Interviewer: The target is small ribosomal subunit protein uS7 from Blochmanniella pennsylvanica.

Target sequence: MPRRRIVTKRNILPDPRFGSDLLAKFINILMLNGKKSTAESIVYSALDSLFRRSNKNCLEAFEIALNNVRPVVEVKSRRVGGSTYQVPVEVRLVRRNTLAMRWIIEAARKRNDKSMELRLASELLDAIEGKGHAVKKREEIHRIAESNKAFAHYRW

Starting minibinder: QEDEEERDRELERLYKELEEFLKEAERFHREMEEEGDSEERREEVERMPKRFQELLARLLEVIQ

The two are predicted to dock like this:
């Protein structure tokens, strides 16, 4: 039997403006209905606004924001004997970026700014400062995971 | 906007409930070590994990 080990490649082309794989992933997560040029325009406009408001290099600012939102742990639901249990699990490195980007985009969409690019810039700026809805979601998930560890400590 | 503040108030109530539950669990465990077994304590040992999981489920529902 021939050995078929297909290397699954995630062939994400770097973003056209900065050559960043990280931004390319963010653009893809933001993209709706295959409208990549629209998502690119929104992201680049948001980064321009972020630069003006933070006075930091765009890529540096984006990385700081992601770092403050990336979770280390999450809680998964597991079913045992008809009951549902919430179990803390460590988040894999690749998934940490995915979750952080997803939470930033979701948080931005809920903001009251006039345009999506302004919503993203505001959320990213807040995340850089360790605040905003995306950071808050990370803290809430981490708080639940820590409570789970504290309870398990007493062995039941 | 009012929905978001209501969400935040519900979360704070649930987190306070969780903190009080964890204090109760710690106190209960200490009493088990100091005073020993009883029928009432054994019944509570069986209920505590279920109560905890119900609190976690409520918290996760609101967070999402």
């Amino acid at each position: 039997m021939p050995r078929r080990r297909i290397v699954t490649k995630r062939n994400i082309l770097p973003d056209p403006r900065f050559g960043s794989d990280l931004l390319a992933k963010f653009i893809n997560i933001l993209m709706l209905n295959g409208k990549k040029s629209t998502a690119e325009s929104i992201v680049y406009s948001a980064l321009d606004s972020l630069f003006r408001r933070s006075n930091k290099n765009c890529l540096e600012a984006f990385e700081i924001a992601l770092n403050n939102v990336r979770p280390v742990v999450e809680v998964k639901s597991r079913r045992v004997g008809g009951s549902t249990y919430q179990v803390p699990v460590e988040v894999r490195l690749v998934r940490r970026n995915t979750l952080a980007m997803r939470w930033i985009i979701e948080a931005a969409r809920k903001r009251n700014d006039k345009s999506m690019e302004l919503r993203l810039a505001s959320e990213l700026l807040d995340a850089i400062e360790g605040k905003g809805h995306a950071v808050k979601k990370r803290e809430e998930i981490h708080r639940i995971a820590e409570s789970n560890k504290a309870f398990a400590h007493y062995r039941w | 906007q009012e929905d978001e503040e209501e969400r935040d108030r519900e979360l704070e109530r649930l987190y306070k409930e969780l903190e009080e539950f964890l204090k109760e669990a710690e106190r209960f465990h200490r009493e088990m070590e100091e005073e020993g077994d009883s029928e009432e304590r054994r019944e509570e040992v069986e209920r505590m994990p279920k109560r905890f999981q119900e609190l976690l489920a409520r918290l996760l529902e609101v967070i999402q």

Designer: All structures and binding effects here are computed, not measured.

Interviewer: The first design swaps the binder's tyrosine 15 to leucine and alanine 25 to serine. What happens?

Designer: Tyr15 hydrogen-bonds to the backbone of target Glu140 and rests against target Arg143, while Ala25 touches the target's Phe151 and Trp156. The predicted effect is negative. Ser25 keeps both neighbors, but Leu15 retains only Arg143. The lost hydrogen bond may matter, as may a hydroxyl placed among aromatic rings. The starting design remains the parent, the best so far.

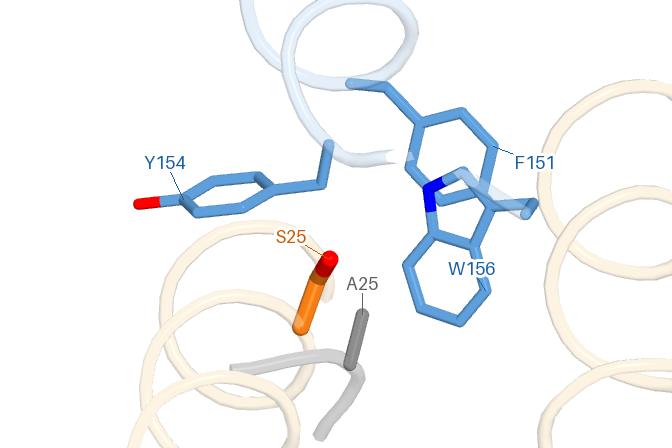
Alanine 25 to serine near Phe151, Tyr154 and Trp156, with the old side chain gray, the new one orange and target residues blue. Each close-up shows one of several predicted models, with close polar atoms joined by dashes; the description keeps to bonds found in a majority of the models.

Interviewer: What about phenylalanine 28 to leucine with leucine 56 to glutamine?

Designer: Phe28 lies against target Trp156, and Leu56 against target Gln86. The pair is predicted to be neutral, so the parent stays. Leu28 still reaches Trp156, and Gln56 hydrogen-bonds to the target's Ser147 and Asn148. Those bonds may only repay the cost of taking a polar group out of water.

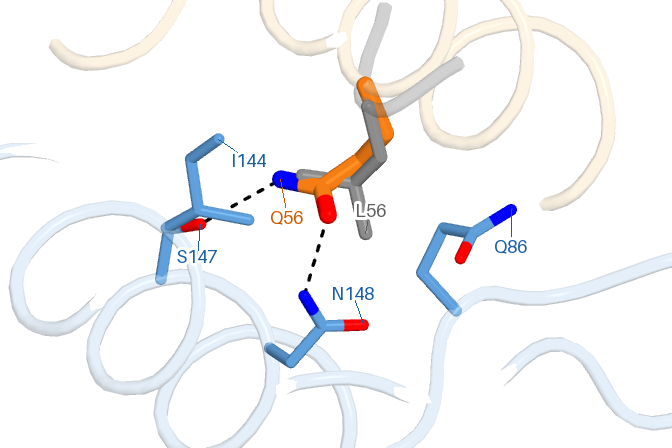
Leucine 56 to glutamine, with target Gln86, Ile144, Ser147 and Asn148.

Interviewer: And proline 49 to methionine?

Designer: Pro49 sits against the target's Phe151 and Trp156. This swap is predicted to be deleterious. Met49 keeps Phe151 but trades Trp156 for target Tyr85, while binder His29 and Met32 pick up Trp156. Losing the direct contact from position 49 may be the cost.

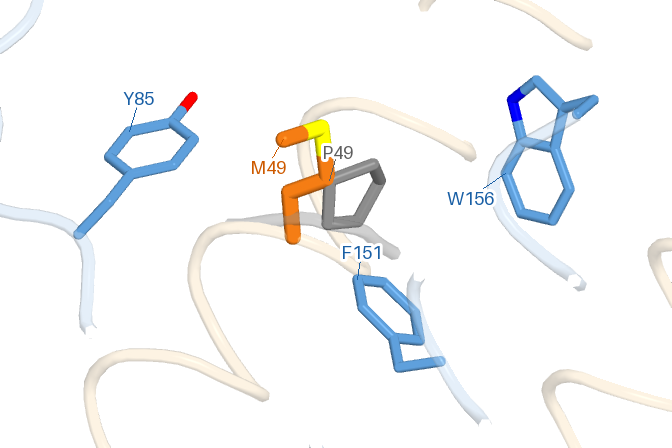
Proline 49 to methionine, with target Tyr85, Phe151 and Trp156.

Interviewer: How does tyrosine 15 to proline fare alongside phenylalanine 28 to glutamate?

Designer: These replace the rings that meet target Glu140 and Arg143 at one site and Trp156 at another. The predicted effect is strongly negative, and no reliable bound arrangement emerges. Proline probably disrupts the first helix, and glutamate puts a charge where a nonpolar ring was. Either could be responsible.

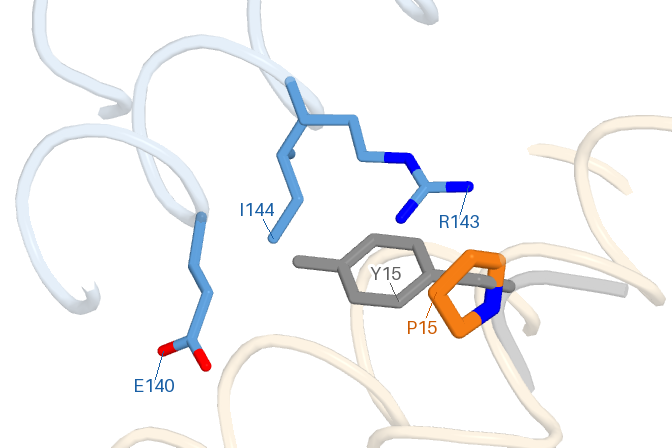
Tyrosine 15 to proline, overlaid on the parent's pose, with target Glu140, Arg143 and Ile144.

Interviewer: Suppose the only swap is tyrosine 15 to valine.

Designer: That isolates the residue touching target Glu140 and Arg143, and the predicted effect is negative. Val15 keeps only Arg143. Binder Arg7 also loses its salt bridge to Glu140, and binder Glu4 its hydrogen bond to target His133. Valine seems too short to engage both of tyrosine's partners, and it suits helices poorly.

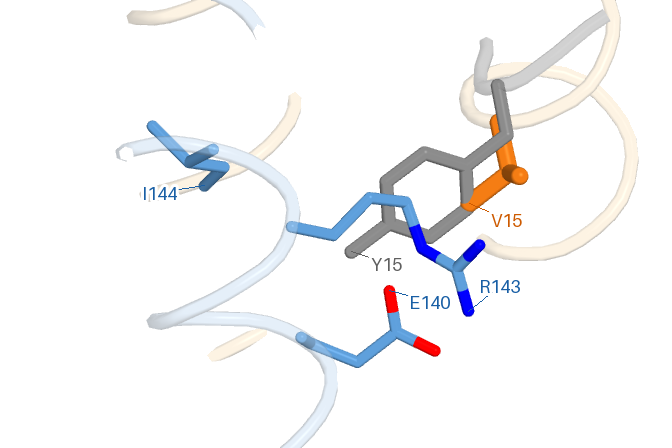
Tyrosine 15 to valine, with target Glu140, Arg143 and Ile144.

Interviewer: What comes of phenylalanine 52 to leucine plus leucine 59 to tryptophan?

Designer: Phe52 spans the target's Ser147, Asn148 and Phe151, and Leu59 touches target Ile144. The combination is predicted to be highly deleterious, leaving the binder's placement uncertain. Leucine may underfill the first site, or tryptophan may crowd the second.

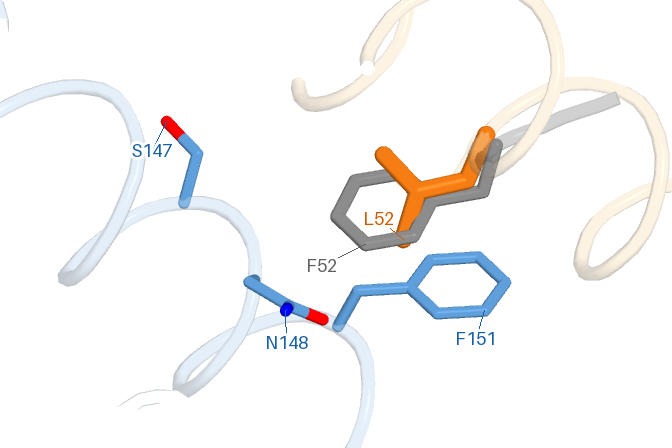
Phenylalanine 52 to leucine, with target Ser147, Asn148 and Phe151.

Interviewer: Next is glutamine 53 to tyrosine with isoleucine 63 to histidine.

Designer: Gln53 leans on target Tyr85 and hydrogen-bonds to the backbone of target Gln86. Ile63 contacts the target's Lys137, Glu140 and Ile144. Together the swaps have a negative predicted effect. Tyr53 keeps Tyr85 but bonds to target Asn148 instead, and His63 bonds to Glu140 while losing Lys137. The new bonds may not make up for the lost backbone bond and a less hydrophobic residue 63.

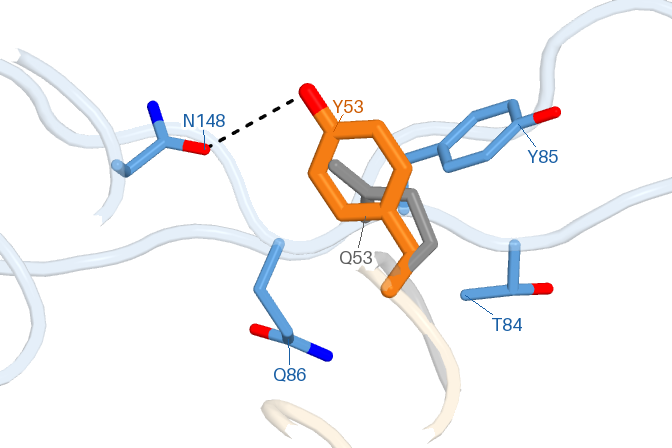
Glutamine 53 to tyrosine, with target Thr84, Tyr85, Gln86 and Asn148.

Interviewer: What does glutamate 26 to glutamine do?

Designer: Glu26 rests on target Tyr154, and the swap is predicted to be neutral. Gln26 makes the same contact, suggesting that it doesn't depend on the charge. The parent is still the starting design.

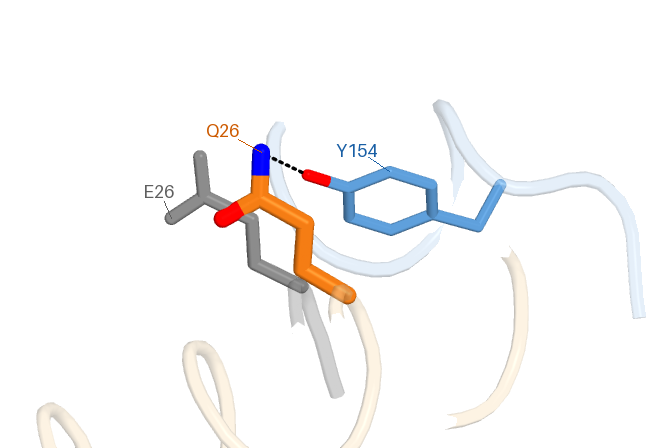
Glutamate 26 to glutamine, beside target Tyr154.

Interviewer: And leucine 11 to lysine together with isoleucine 63 to asparagine?

Designer: Leu11 only grazes target Glu140, while Ile63 meets that residue, Lys137 and Ile144. The predicted effect is negative. Lys11 forms a salt bridge with Glu140 but sits near the like-charged target Lys136, and binder Arg7 loses its own bridge. Asn63 makes a backbone hydrogen bond to Lys137 but gives up Ile144. One bridge may simply replace another while nonpolar packing is lost.

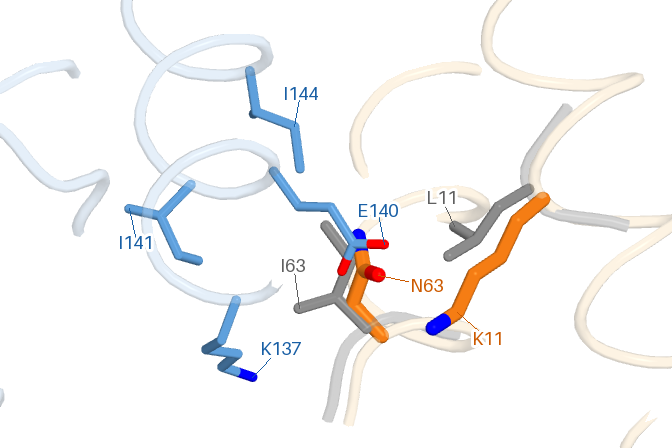
Isoleucine 63 to asparagine and leucine 11 to lysine, with target Lys137, Glu140, Ile141 and Ile144.

Interviewer: How about arginine 7 to asparagine and tyrosine 15 to glutamate?

Designer: Arg7 pairs with target Glu140 but lies near the positive Lys136, and Tyr15 touches Glu140 and Arg143. This design is predicted to be neutral and isn't carried forward. Asn7 has no lasting target contact. Glu15 touches both of tyrosine's partners, forming a salt bridge with Arg143 while facing Glu140's negative charge. Attraction and repulsion may roughly cancel at both positions.

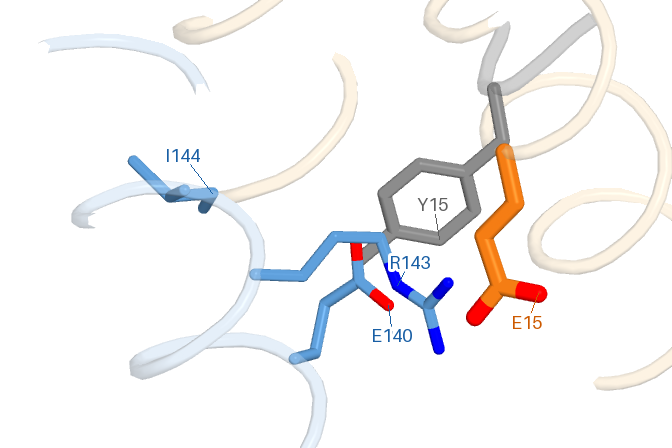
Tyrosine 15 to glutamate, with target Glu140, Arg143 and Ile144.

Interviewer: What follows from aspartate 8 to serine with phenylalanine 28 to tyrosine?

Designer: Asp8 forms a salt bridge with target Lys136, and Phe28 lies on target Trp156. The swaps are predicted to be deleterious. Ser8 holds no stable contact, Tyr28 hardly reaches Trp156, and binder Arg7 loses its bridge to target Glu140. Weaker contacts at both ends of the helix plausibly contribute.

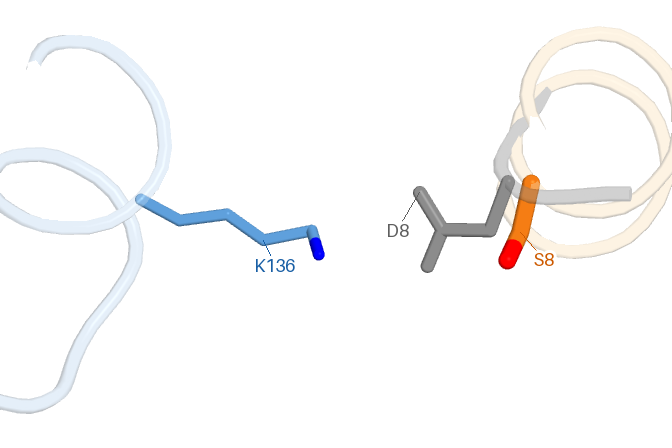
Aspartate 8 to serine, beside target Lys136.

Interviewer: What about leucine 11 to alanine?

Designer: Leu11 just brushes target Glu140. The predicted effect is positive, and this design becomes the parent. Ala11 has no persistent target contact, but binder Tyr15 now packs against Glu140. Trimming the leucine may let the ring one helical turn away settle, with a side chain that also favors helices.

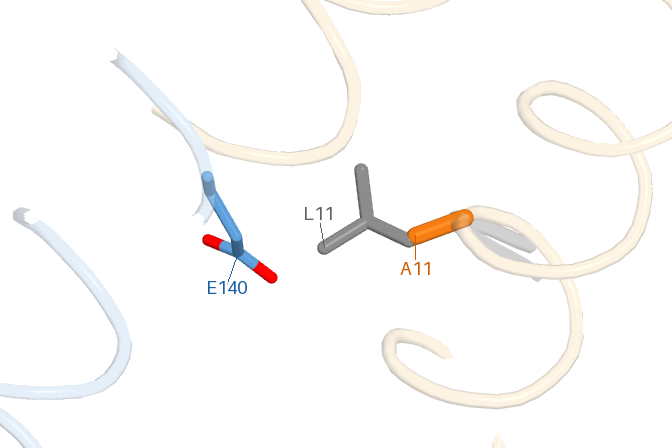
Leucine 11 to alanine, beside target Glu140.

Interviewer: On that parent, how does valine 45 to glycine do?

Designer: Val45 makes only glancing contact with target Trp156. The swap is predicted to be neutral and isn't kept. Gly45 is similarly marginal, and a few contacts shift elsewhere. The valine apparently contributes little in this parent.

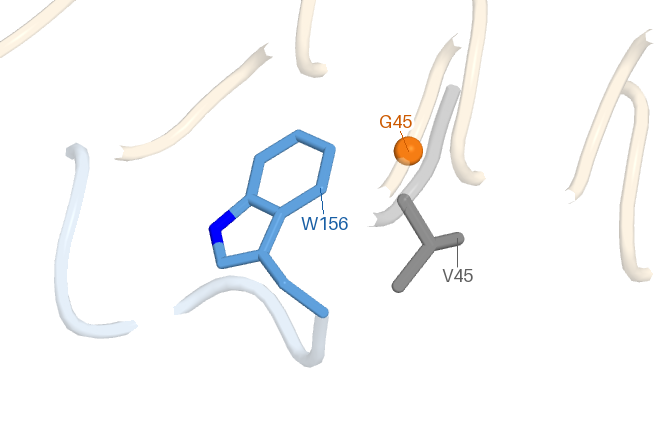
Valine 45 to glycine, beside target Trp156.

Interviewer: And glutamate 4 to phenylalanine with tyrosine 15 to tryptophan?

Designer: In this parent, Glu4 only skims the target's His133 and Lys136, while Tyr15 packs against Glu140 and Arg143. The pair is predicted to be beneficial and joins Ala11 in the new parent. Phe4 lies against target Lys110. Trp15 keeps both partners, hydrogen-bonds to Glu140 and extends to target Ile144. Both rings probably cover more surface, including the carbon stems of charged side chains, though their contributions can't be separated.

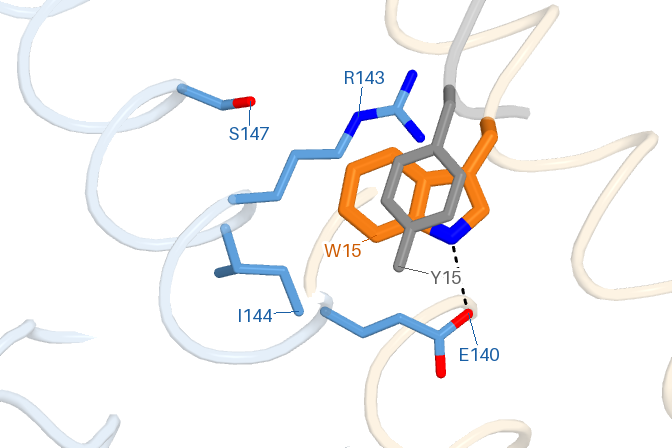
Tyrosine 15 to tryptophan, with target Glu140, Arg143, Ile144 and Ser147.

Interviewer: What about glutamate 26 to histidine and proline 49 to lysine?

Designer: Glu26 touches target Tyr154, and Pro49 the target's Phe151 and Trp156. The predicted effect is positive, so both swaps pass into the next parent. His26 adds a hydrogen bond to Tyr154, which glutamine didn't. Lys49 keeps both rings, unlike methionine. Binder His29 and Met32 gain Trp156, but they also do so with methionine, so that alone can't explain it. The new bond, or lysine lying along the rings, may be what helps.

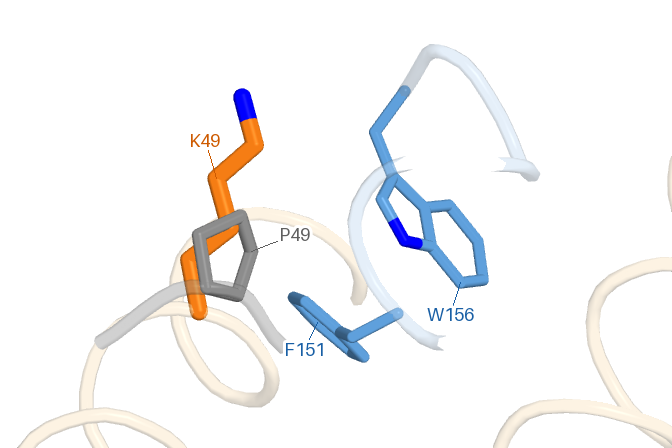
Proline 49 to lysine, with target Phe151 and Trp156.

Interviewer: What does valine 45 to glycine do in this parent?

Designer: Val45 now packs against target Trp156. This time the swap is predicted to be deleterious. Gly45 scarcely touches the ring, and binder His29 and Met32 lose it too, although His29 gains a hydrogen bond to the backbone of target Arg155. Valine seems to have become part of a cluster around Trp156, so a swap's effect can depend on its surroundings.

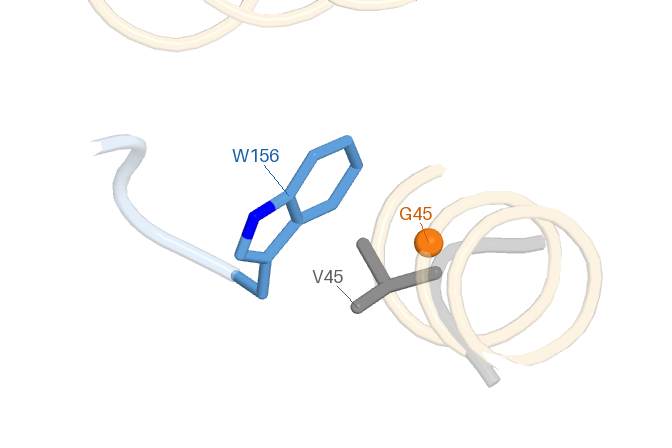
Valine 45 to glycine in the updated parent, beside target Trp156.

Interviewer: Which design is best overall?

Designer: The one carrying Phe4, Ala11, Trp15, His26 and Lys49. It is predicted to bind far better than the start, with a confidently modelled interface.

Final sequence: QEDFEERDREAERLWKELEEFLKEAHRFHREMEEEGDSEERREEVERMKKRFQELLARLLEVIQ

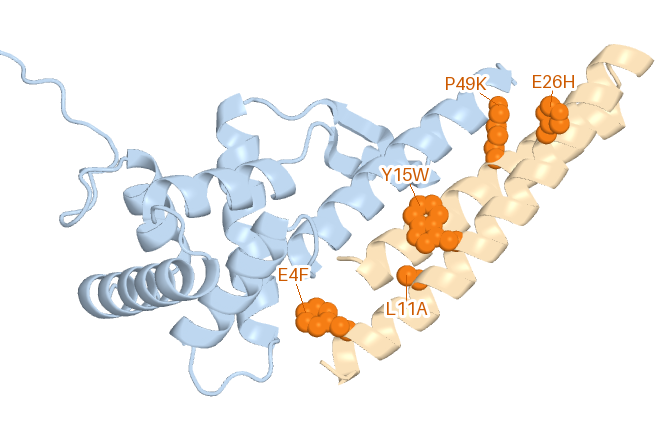
The final complex, with the target pale blue, the binder pale orange and side chains that differ from the start as orange spheres.

Interviewer: So what does this target want from a binder?

Designer: The predictions favor close packing around the target's Phe151, Tyr154 and Trp156. The binder supplies Phe21, Leu22, Ala25, Phe28, Met32, Val45, Met48 and Phe52, along with His26, His29 and the long chain of Lys49. They also favor nonpolar residues at binder positions 60 and 63, near target Ile144 and Ile141.

At binder position 15, the preference is for a large side chain that engages both target Glu140 and Arg143, with a small neighbor at 11 and possibly a ring at 4. The favored design keeps salt bridges from binder Asp8 to target Lys136 and from binder Glu19 to target Arg143, plus Gln53's bond to the target backbone.

The predictions argue against valine at 15, methionine at 49, and glycine at 45 once that site is packed. From paired swaps, they also suggest avoiding leucine or proline at 15, glutamate or tyrosine at 28, polar residues at 63, and shrinking 52 while enlarging 59.